The binder covers a largely helical surface near the C-terminus of its target, the small subunit of a bacterial 3-isopropylmalate dehydratase. Aromatic and aliphatic side chains lie there among lysines and glutamates. All structures and binding effects described here come from computation, not experiment.

Target sequence: MKLSSKVIPLNIENIDTDQLIPAQFLKLTTKKGYGKNLFYNWRYFHDYEPNPQFELNNPLREGAQVIIGGNNFGCGSSREHAAWAIADYGIKAVITSQFADIHKGNLYNNNVLPIEIKPDELSVLMNYFLENSSAIIDVDLENQTVKVEESGFNVKFEIAPFKKKCLLEGVDEIQYLINMKEEIAEFELNNY

Starting minibinder, 63 residues: MTEKEQASFVAFFVYEELKKLGRKITAEEIEKAVRSLIKEPGWGEISEERIREIIRRLERRLQ

Backbone model:
């Protein structure tokens, strides 16, 4: 995956799963449509009236596929529905200094790349996109880099090799094993 | 997944990743790759005996 995108910068720490997807929406049985409810309480006034002060509603961020959030992203209760909302909205990567472990796992399972970078690097990146709405971020999963060409920002991130492989193939871990079942069996039959 | 199935997946995945390097792979590189993968969350315990067998099998195939 190589991704060149606008960014939605949310300079807010401890964005929790209630903020990502409020409990009233957890009754919906399918992933499709969850994206309209992403950040519902911050994003909308009454009856889906857009709050123009919330960054998802900034016209300059339209089409962004990357969120930059503050530390401890996805904390609170373990809601896979939060990752469903992020994915259905069209986000392909989330960048923070630390994810809550369960939320990070849910992002992987929904083909959203969770990127952890150092706190000082996050601060630089966050401030840059708050001041430069038209700027583009370049995320390269194969080379494990986050770059901003105009500013010269360039950092590497870590990802477990199996998670990386699943994301590159667009599958979760279970689907990967199902897809590889025959190849694994053939591998085991070959002579050592 | 059973321990046998986990071991098969580990051997397969490490083989596929290391063969891409296109060069002779040392025993140390193989062991590091195997043990790094097993450390990832979600894996059950794989016995030390079985880990060493995976490494020996991979050495034969990657050299």
């Amino acid at each position: 995956m190589k991704l060149s995108s606008k960014v939605i910068p949310l300079n807010i720490e401890n964005i929790d799963t209630d903020q990502l997807i409020p409990a009233q929406f957890l009754k919906l049985t399918t992933k499709k449509g969850y994206g309209k409810n992403l950040f519902y309480n911050w994003r909308y006034f009454h009856d889906y009236e857009p709050n123009p002060q919330f960054e998802l509603n900034n016209p300059l961020r339209e089409g962004a596929q990357v969120i930059i959030g503050g530390n401890n992203f996805g904390c609170g209760s373990s809601r896979e529905h939060a990752a469903w909302a992020i994915a259905d909205y069209g986000i392909k990567a989330v960048i923070t200094s630390q994810f809550a472990d369960i939320h990070k796992g849910n992002l992987y399972n929904n083909n959203v790349l969770p990127i952890e970078i150092k706190p000082d690097e996050l601060s630089v990146l966050m401030n840059y996109f708050l001041e430069n709405s038209s700027a583009i971020i370049d995320v390269d999963l194969e080379n494990q880099t986050v770059k901003v060409e105009e500013s010269g920002f360039n950092v590497k991130f870590e990802i477990a090799p199996f998670k990386k492989k699943c994301l590159l193939e667009g599958v979760d871990e279970i689907q990967y094993l199902i897809n590889m079942k025959e190849e694994i069996a053939e591998f085991e039959l070959n002579n050592y | 997944m059973t321990e046998k199935e986990q071991a098969s997946f580990v051997a397969f995945f490490v083989y596929e990743e290391l063969k891409k390097l296109g060069r002779k792979i040392t025993a140390e590189e193989i062991e590091k790759a195997v043990r790094s993968l097993i450390k990832e969350p979600g894996w059950g315990e794989i016995s030390e005996e079985r880990i060493r067998e995976i490494i020996r099998r991979l050495e034969r195939r990657l050299q």

Initially, the binder's helix 1 lays F9, F12 and F13 along the target between P161 and F187, while arginines on helix 3 reach the target's tail. Each mutant builds on the best design so far, and all mutations are in the binder.

## Mutant 1: helices 1 and 3

What does S8->I/Y15->D/E53->A do?

Result: Predicted affinity is lower than for the starting design, and the mutant cannot be placed reliably. Isoleucine cannot supply S8's hydrogen bond to target E188, and aspartate lacks the ring that Y15 rests against target F187. Either loss could matter, whereas E53 has no steady contact to lose.

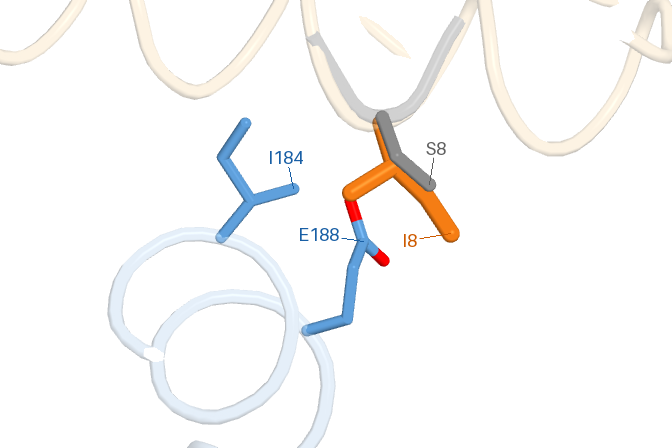
S8->I overlaid on the earlier pose, with the old side chain gray, the new one orange, and target I184 and E188 blue. These views use one predicted model apiece and draw its polar contacts as dashes; some don't hold up in repeat predictions, and the text doesn't count them.

## Mutant 2: helices 2 and 3

How does L37->A/R57->D/R61->Q fare?

Result: It comes out behind in the prediction, with no dependable binding geometry. Alanine shortens a side chain that touches target F162, and both arginines normally contact the target's tail. Aspartate at 57 may turn a salt bridge with target E188 into repulsion.

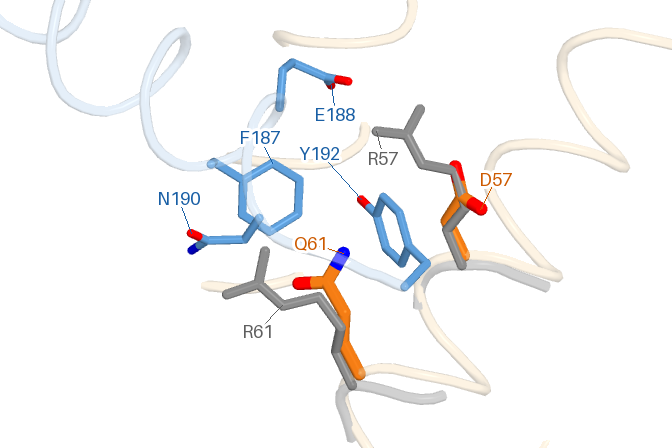
R57->D/R61->Q overlaid on the earlier pose, near target F187, E188 and Y192.

## Mutant 3: one change per helix

What about F13->N/L37->F/R60->K?

Result: These mutations are predicted to impair binding, and the pose is uncertain. Originally, F13 and L37 both meet target F162, and R60 meets target Y192. Small, polar asparagine seems a poor substitute for F13's ring, though its effect is not isolated.

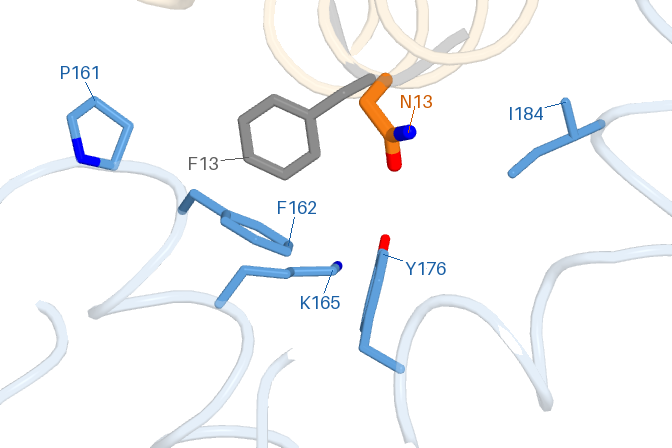
F13->N overlaid on the earlier pose, near target P161, F162 and K165.

## Mutant 4: rings on helix 1

Does S8->H/A11->W/E17->Y help?

Result: Predicted affinity is lower, and no convincing complex emerges. The small S8 and A11 sit against target E188 and F187 respectively, while E17 grazes target K165. Adding three bulky side chains at once may crowd this face.

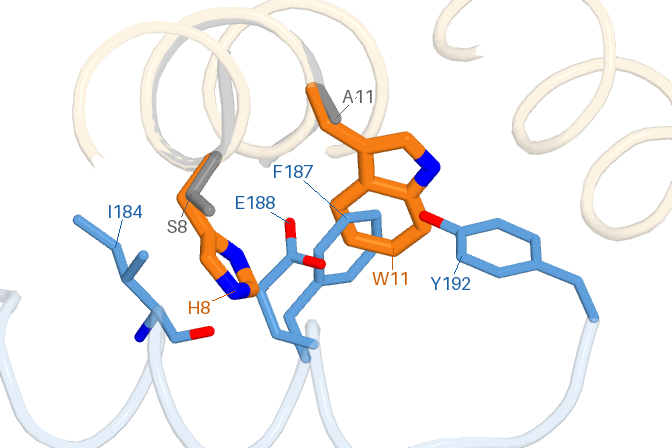
S8->H/A11->W overlaid on the earlier pose, near target I184, F187 and E188.

## Mutant 5: positions 4 and 15

What happens with K4->L/Y15->D?

Result: The pair falls behind in the prediction, without a trustworthy pose, so the starting design stays. K4 has no stable target partner, which points suspicion at position 15, where a charge replaces a ring beside the target's nonpolar F187.

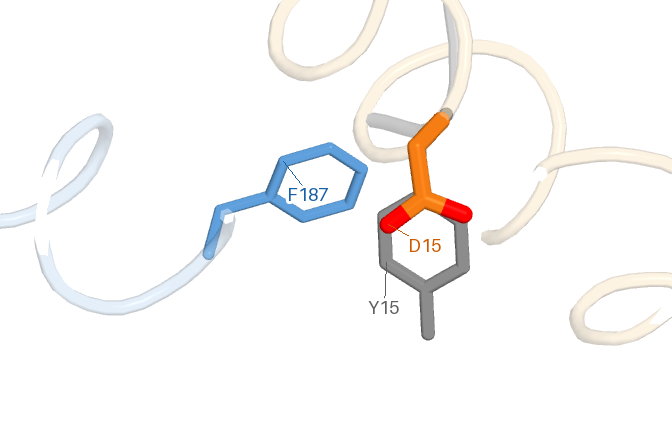
Y15->D overlaid on the earlier pose, beside target F187.

## Mutant 6: helix 1 and the loop

How does F12->W/E40->D/W43->F compare?

Result: Predicted affinity is higher, and all three mutations carry forward. W12 keeps phenylalanine's contacts with target M180, E183, I184 and F187, and its larger ring also reaches Y176. In the loop after helix 2, D40 exchanges a contact with target A160 for a salt bridge to K163, although it lies near the like-charged E173. F43 gains packing against target F162, while binder R60 leaves target Y192. Any of the new contacts could contribute.

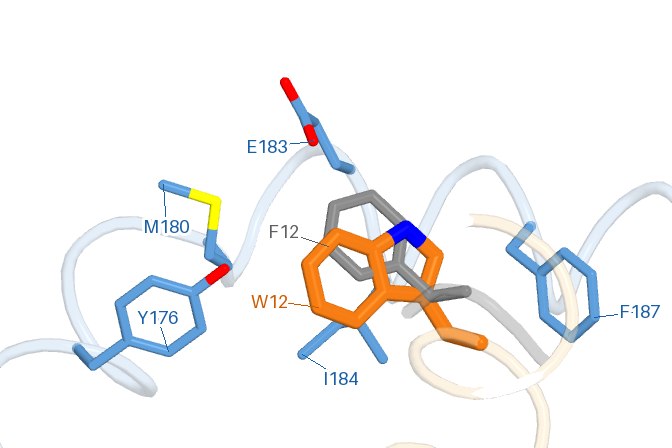
F12->W among target Y176, M180, E183, I184 and F187.

## Mutant 7: neighboring aromatics

What follows from W12->E/F13->L?

Result: Binding is predicted to be impaired, and the binder's placement is unclear. Glutamate brings a negative charge to a mostly hydrophobic patch beside target E183, and leucine removes the ring next to target F162. Both plausibly erode packing.

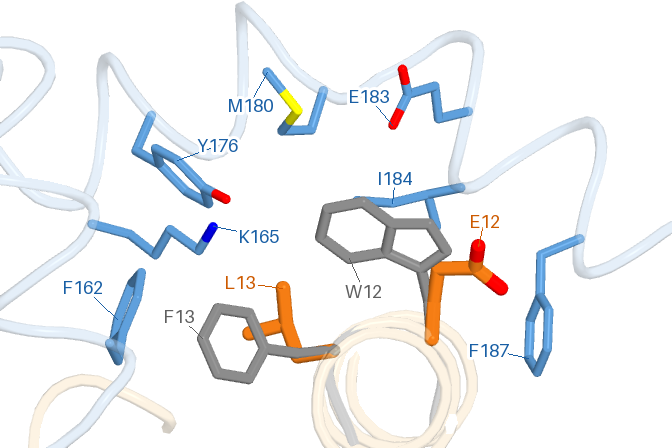
W12->E/F13->L overlaid on the earlier pose, near target F162, Y176, M180 and E183.

## Mutant 8: positions 21 and 42

Does L21->K/G42->I make a difference?

Result: It comes out far ahead in the prediction and becomes the best design so far. G42 only brushes target E173, whereas isoleucine settles against both E173 and I174. Nearby, binder D40 gains contact with target F162. Position 21, on helix 1, has no steady target contact before or after, so the added loop packing is the likelier explanation.

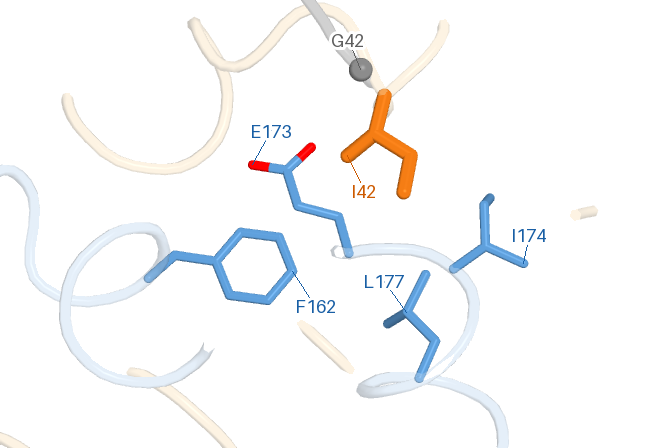
G42->I near target F162, E173, I174 and L177.

## Mutant 9: positions 9 and 57

What is the effect of F9->K/R57->H?

Result: Predicted affinity is much lower, and the binder shifts. K9 hydrogen-bonds to the backbone of target L177 but gives up the ring's contacts with F162 and Y176. H57 finds the backbone of target N190 but loses the salt bridge to E188. The new hydrogen bonds apparently cannot repay those losses and the cost of a charge among hydrophobic residues.

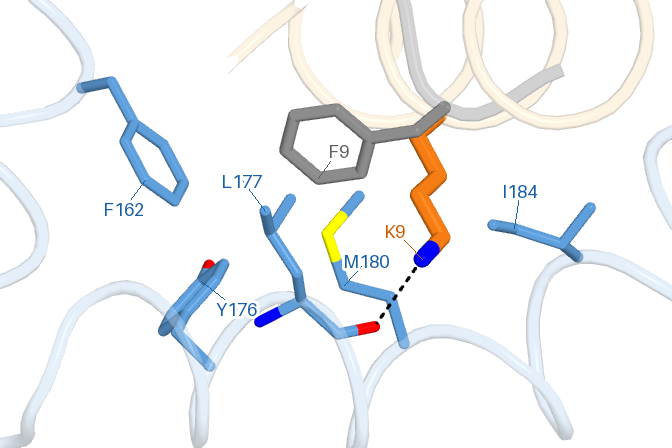
F9->K near target F162, Y176, L177 and I184.

## Mutant 10: positions 16, 38 and 44

Where does E16->Q/I38->V/G44->N land?

Result: It is predicted to improve binding, and all three mutations are kept. These positions, in helix 1, helix 2 and the loop, make no consistent target contact in either design, and binder D40 loses its packing against target F162. The contacts do not explain this gain.

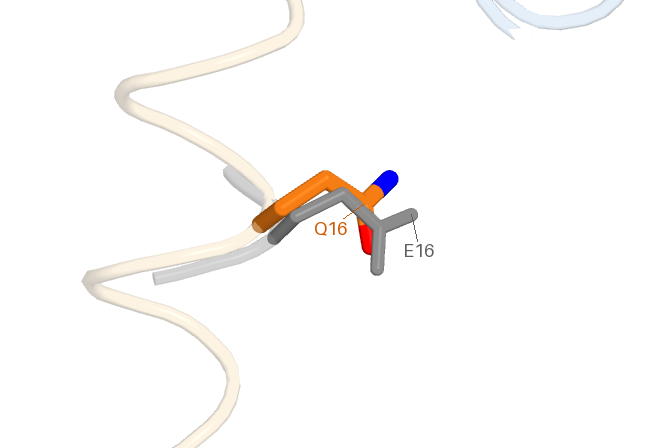
E16->Q, with no target residue close enough to be drawn.

## Mutant 11: two smaller side chains

How does the design respond to F9->L/I42->G?

Result: It falls far behind in the prediction. L9 still touches target F162, Y176, L177 and I184, but glycine gives up the loop's packing against target E173 and I174. Together with mutant 8, this suggests that I42 matters, although leucine may also fill its site less well.

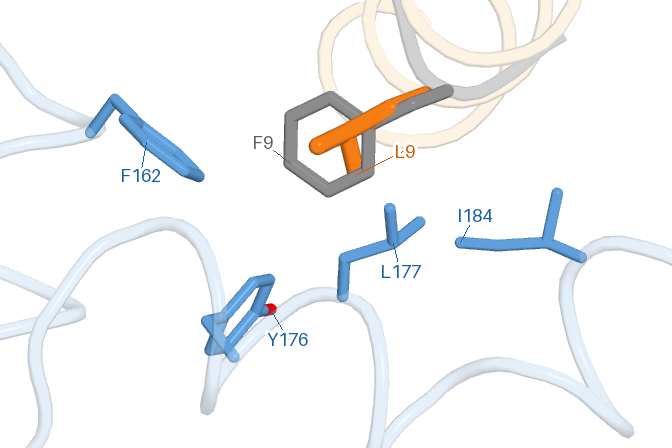
F9->L among target F162, Y176, L177 and I184.

## Mutant 12: near the N-terminus

What does M1->F/S8->I bring?

Result: Predicted affinity is far lower, with no reliable pose. Before mutation, M1 rests on target L177 and S8 hydrogen-bonds to target E188. As in mutant 1, losing the serine hydroxyl may hurt, but the rigid ring at position 1 could too.

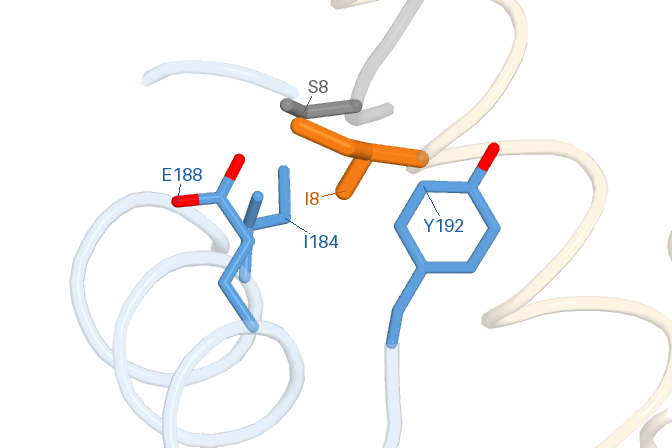
S8->I near target I184, E188 and Y192.

## Mutant 13: positions 12, 15 and 57

How about W12->F/Y15->L/R57->N?

Result: This combination comes out behind in the prediction. F12 lacks tryptophan's contacts with target Y176 and I184, while L15 still meets target F187. N57 touches target Y192 but has no charge to pair with E188. Reduced packing and the missing salt bridge are both plausible causes.

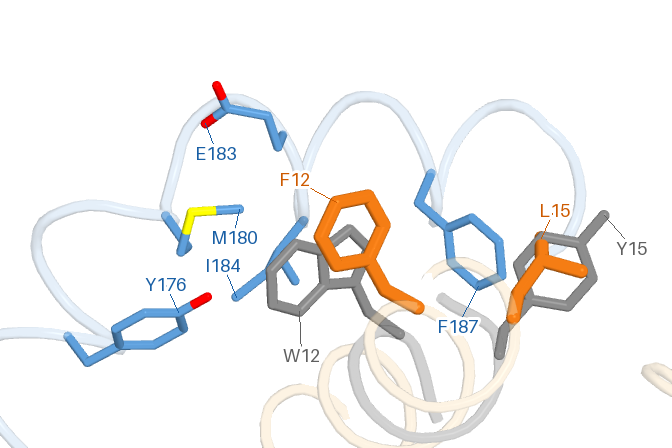
W12->F/Y15->L near target Y176, I184 and F187.

## Mutant 14: along helix 1

Does S8->N/W12->M/K20->R change the picture?

Result: It is predicted to impair binding. N8 preserves the hydrogen bond to target E188, and R20 leaves a positive charge near target K165, as before. However, M12 loses target Y176 and M180, and binder R57 loses its salt bridge. Flexible methionine seems to cover this patch less well than tryptophan.

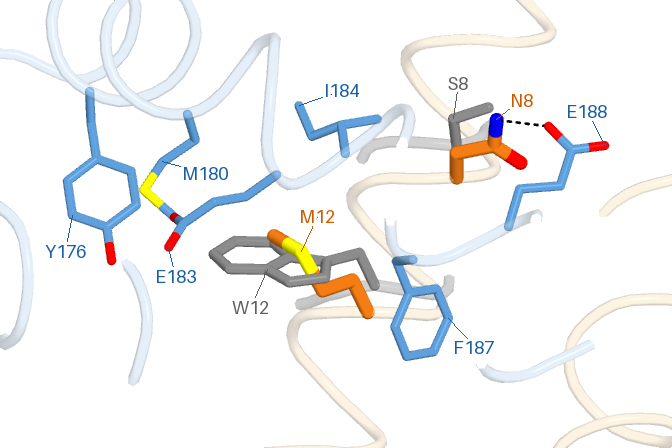
W12->M/S8->N near target Y176, M180, I184 and E188.

## Mutant 15: positions 13 and 40

What comes of F13->Y/D40->P?

Result: Predicted affinity is much lower, and the complex is too uncertain to read. Tyrosine adds a hydroxyl where F13 nestles among target P161, F162, K165 and Y176. Proline removes the charge that pairs with target K163 and may distort the loop.

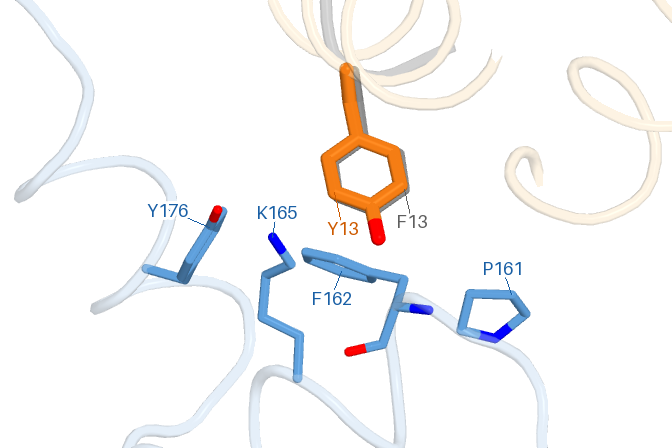
F13->Y near target P161, F162, K165 and Y176.

## Mutant 16: positions 11 and 13

How does A11->W/F13->L perform?

Result: The prediction puts it far behind. W11 gains packing against target F187, but L13 contacts target F162 and L177 while losing P161, K165 and Y176. Binder F9 also loses target F162 and Y176. This disruption apparently outweighs the gains, including a salt bridge from binder E5 to target K181.

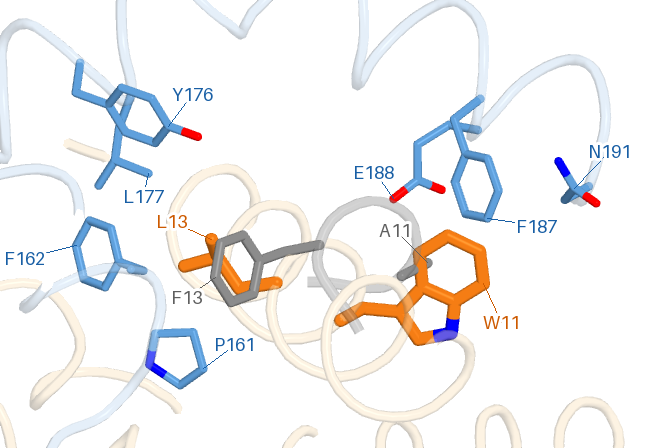
F13->L/A11->W near target P161, F162, Y176 and F187.

## Mutant 17: positions 12 and 40

What does W12->P/D40->E do?

Result: It is predicted to impair binding severely. E40 maintains the salt bridge to target K163, but P12 retains only target I184 and F187, and binder S8 loses its hold on target E188. Proline is the likelier culprit, since it is small and lacks the backbone hydrogen that a helix needs.

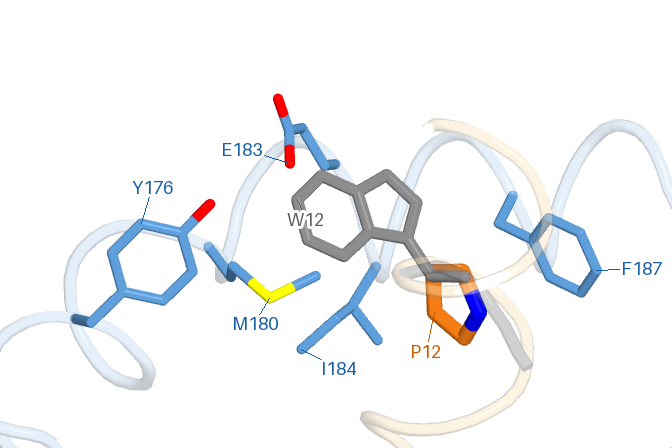
W12->P near target Y176, M180, I184 and F187.

## What this target wants

The best design overall is mutant 10, which carries F12->W/E16->Q/L21->K/I38->V/E40->D/G42->I/W43->F/G44->N and has far higher predicted affinity than the start.

Final sequence: MTEKEQASFVAWFVYQELKKKGRKITAEEIEKAVRSLVKDPIFNEISEERIREIIRRLERRLQ

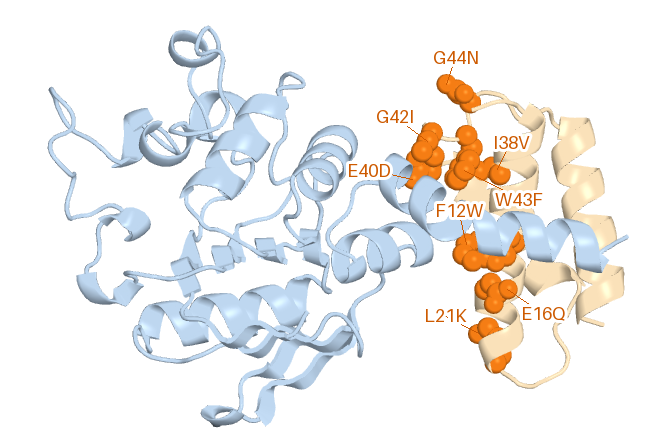
The final complex, with the target pale blue, the binder pale orange, and side chains that differ from the start as orange spheres.

The predictions favor an aromatic face on binder helix 1. Phenylalanines at 9 and 13 cover the region around target F162 and Y176, tryptophan at 12 spans target Y176 to F187, and tyrosine at 15 adds to the cover on F187. In the binder's loop, they favor hydrophobic I42 against target E173 and I174, and F43 against target F162.

Polar contacts flank this core in the favored design: an acid at binder position 40 pairs with target K163, while a small hydrogen-bond donor at 8 and an arginine at 57 engage target E188.

Because every mutant combines mutations, each residue's role remains an inference. Still, the predictions argue against shrinking the helix 1 aromatics or making them polar or charged, putting proline in that helix, returning position 42 to glycine, or removing the partners of target E188.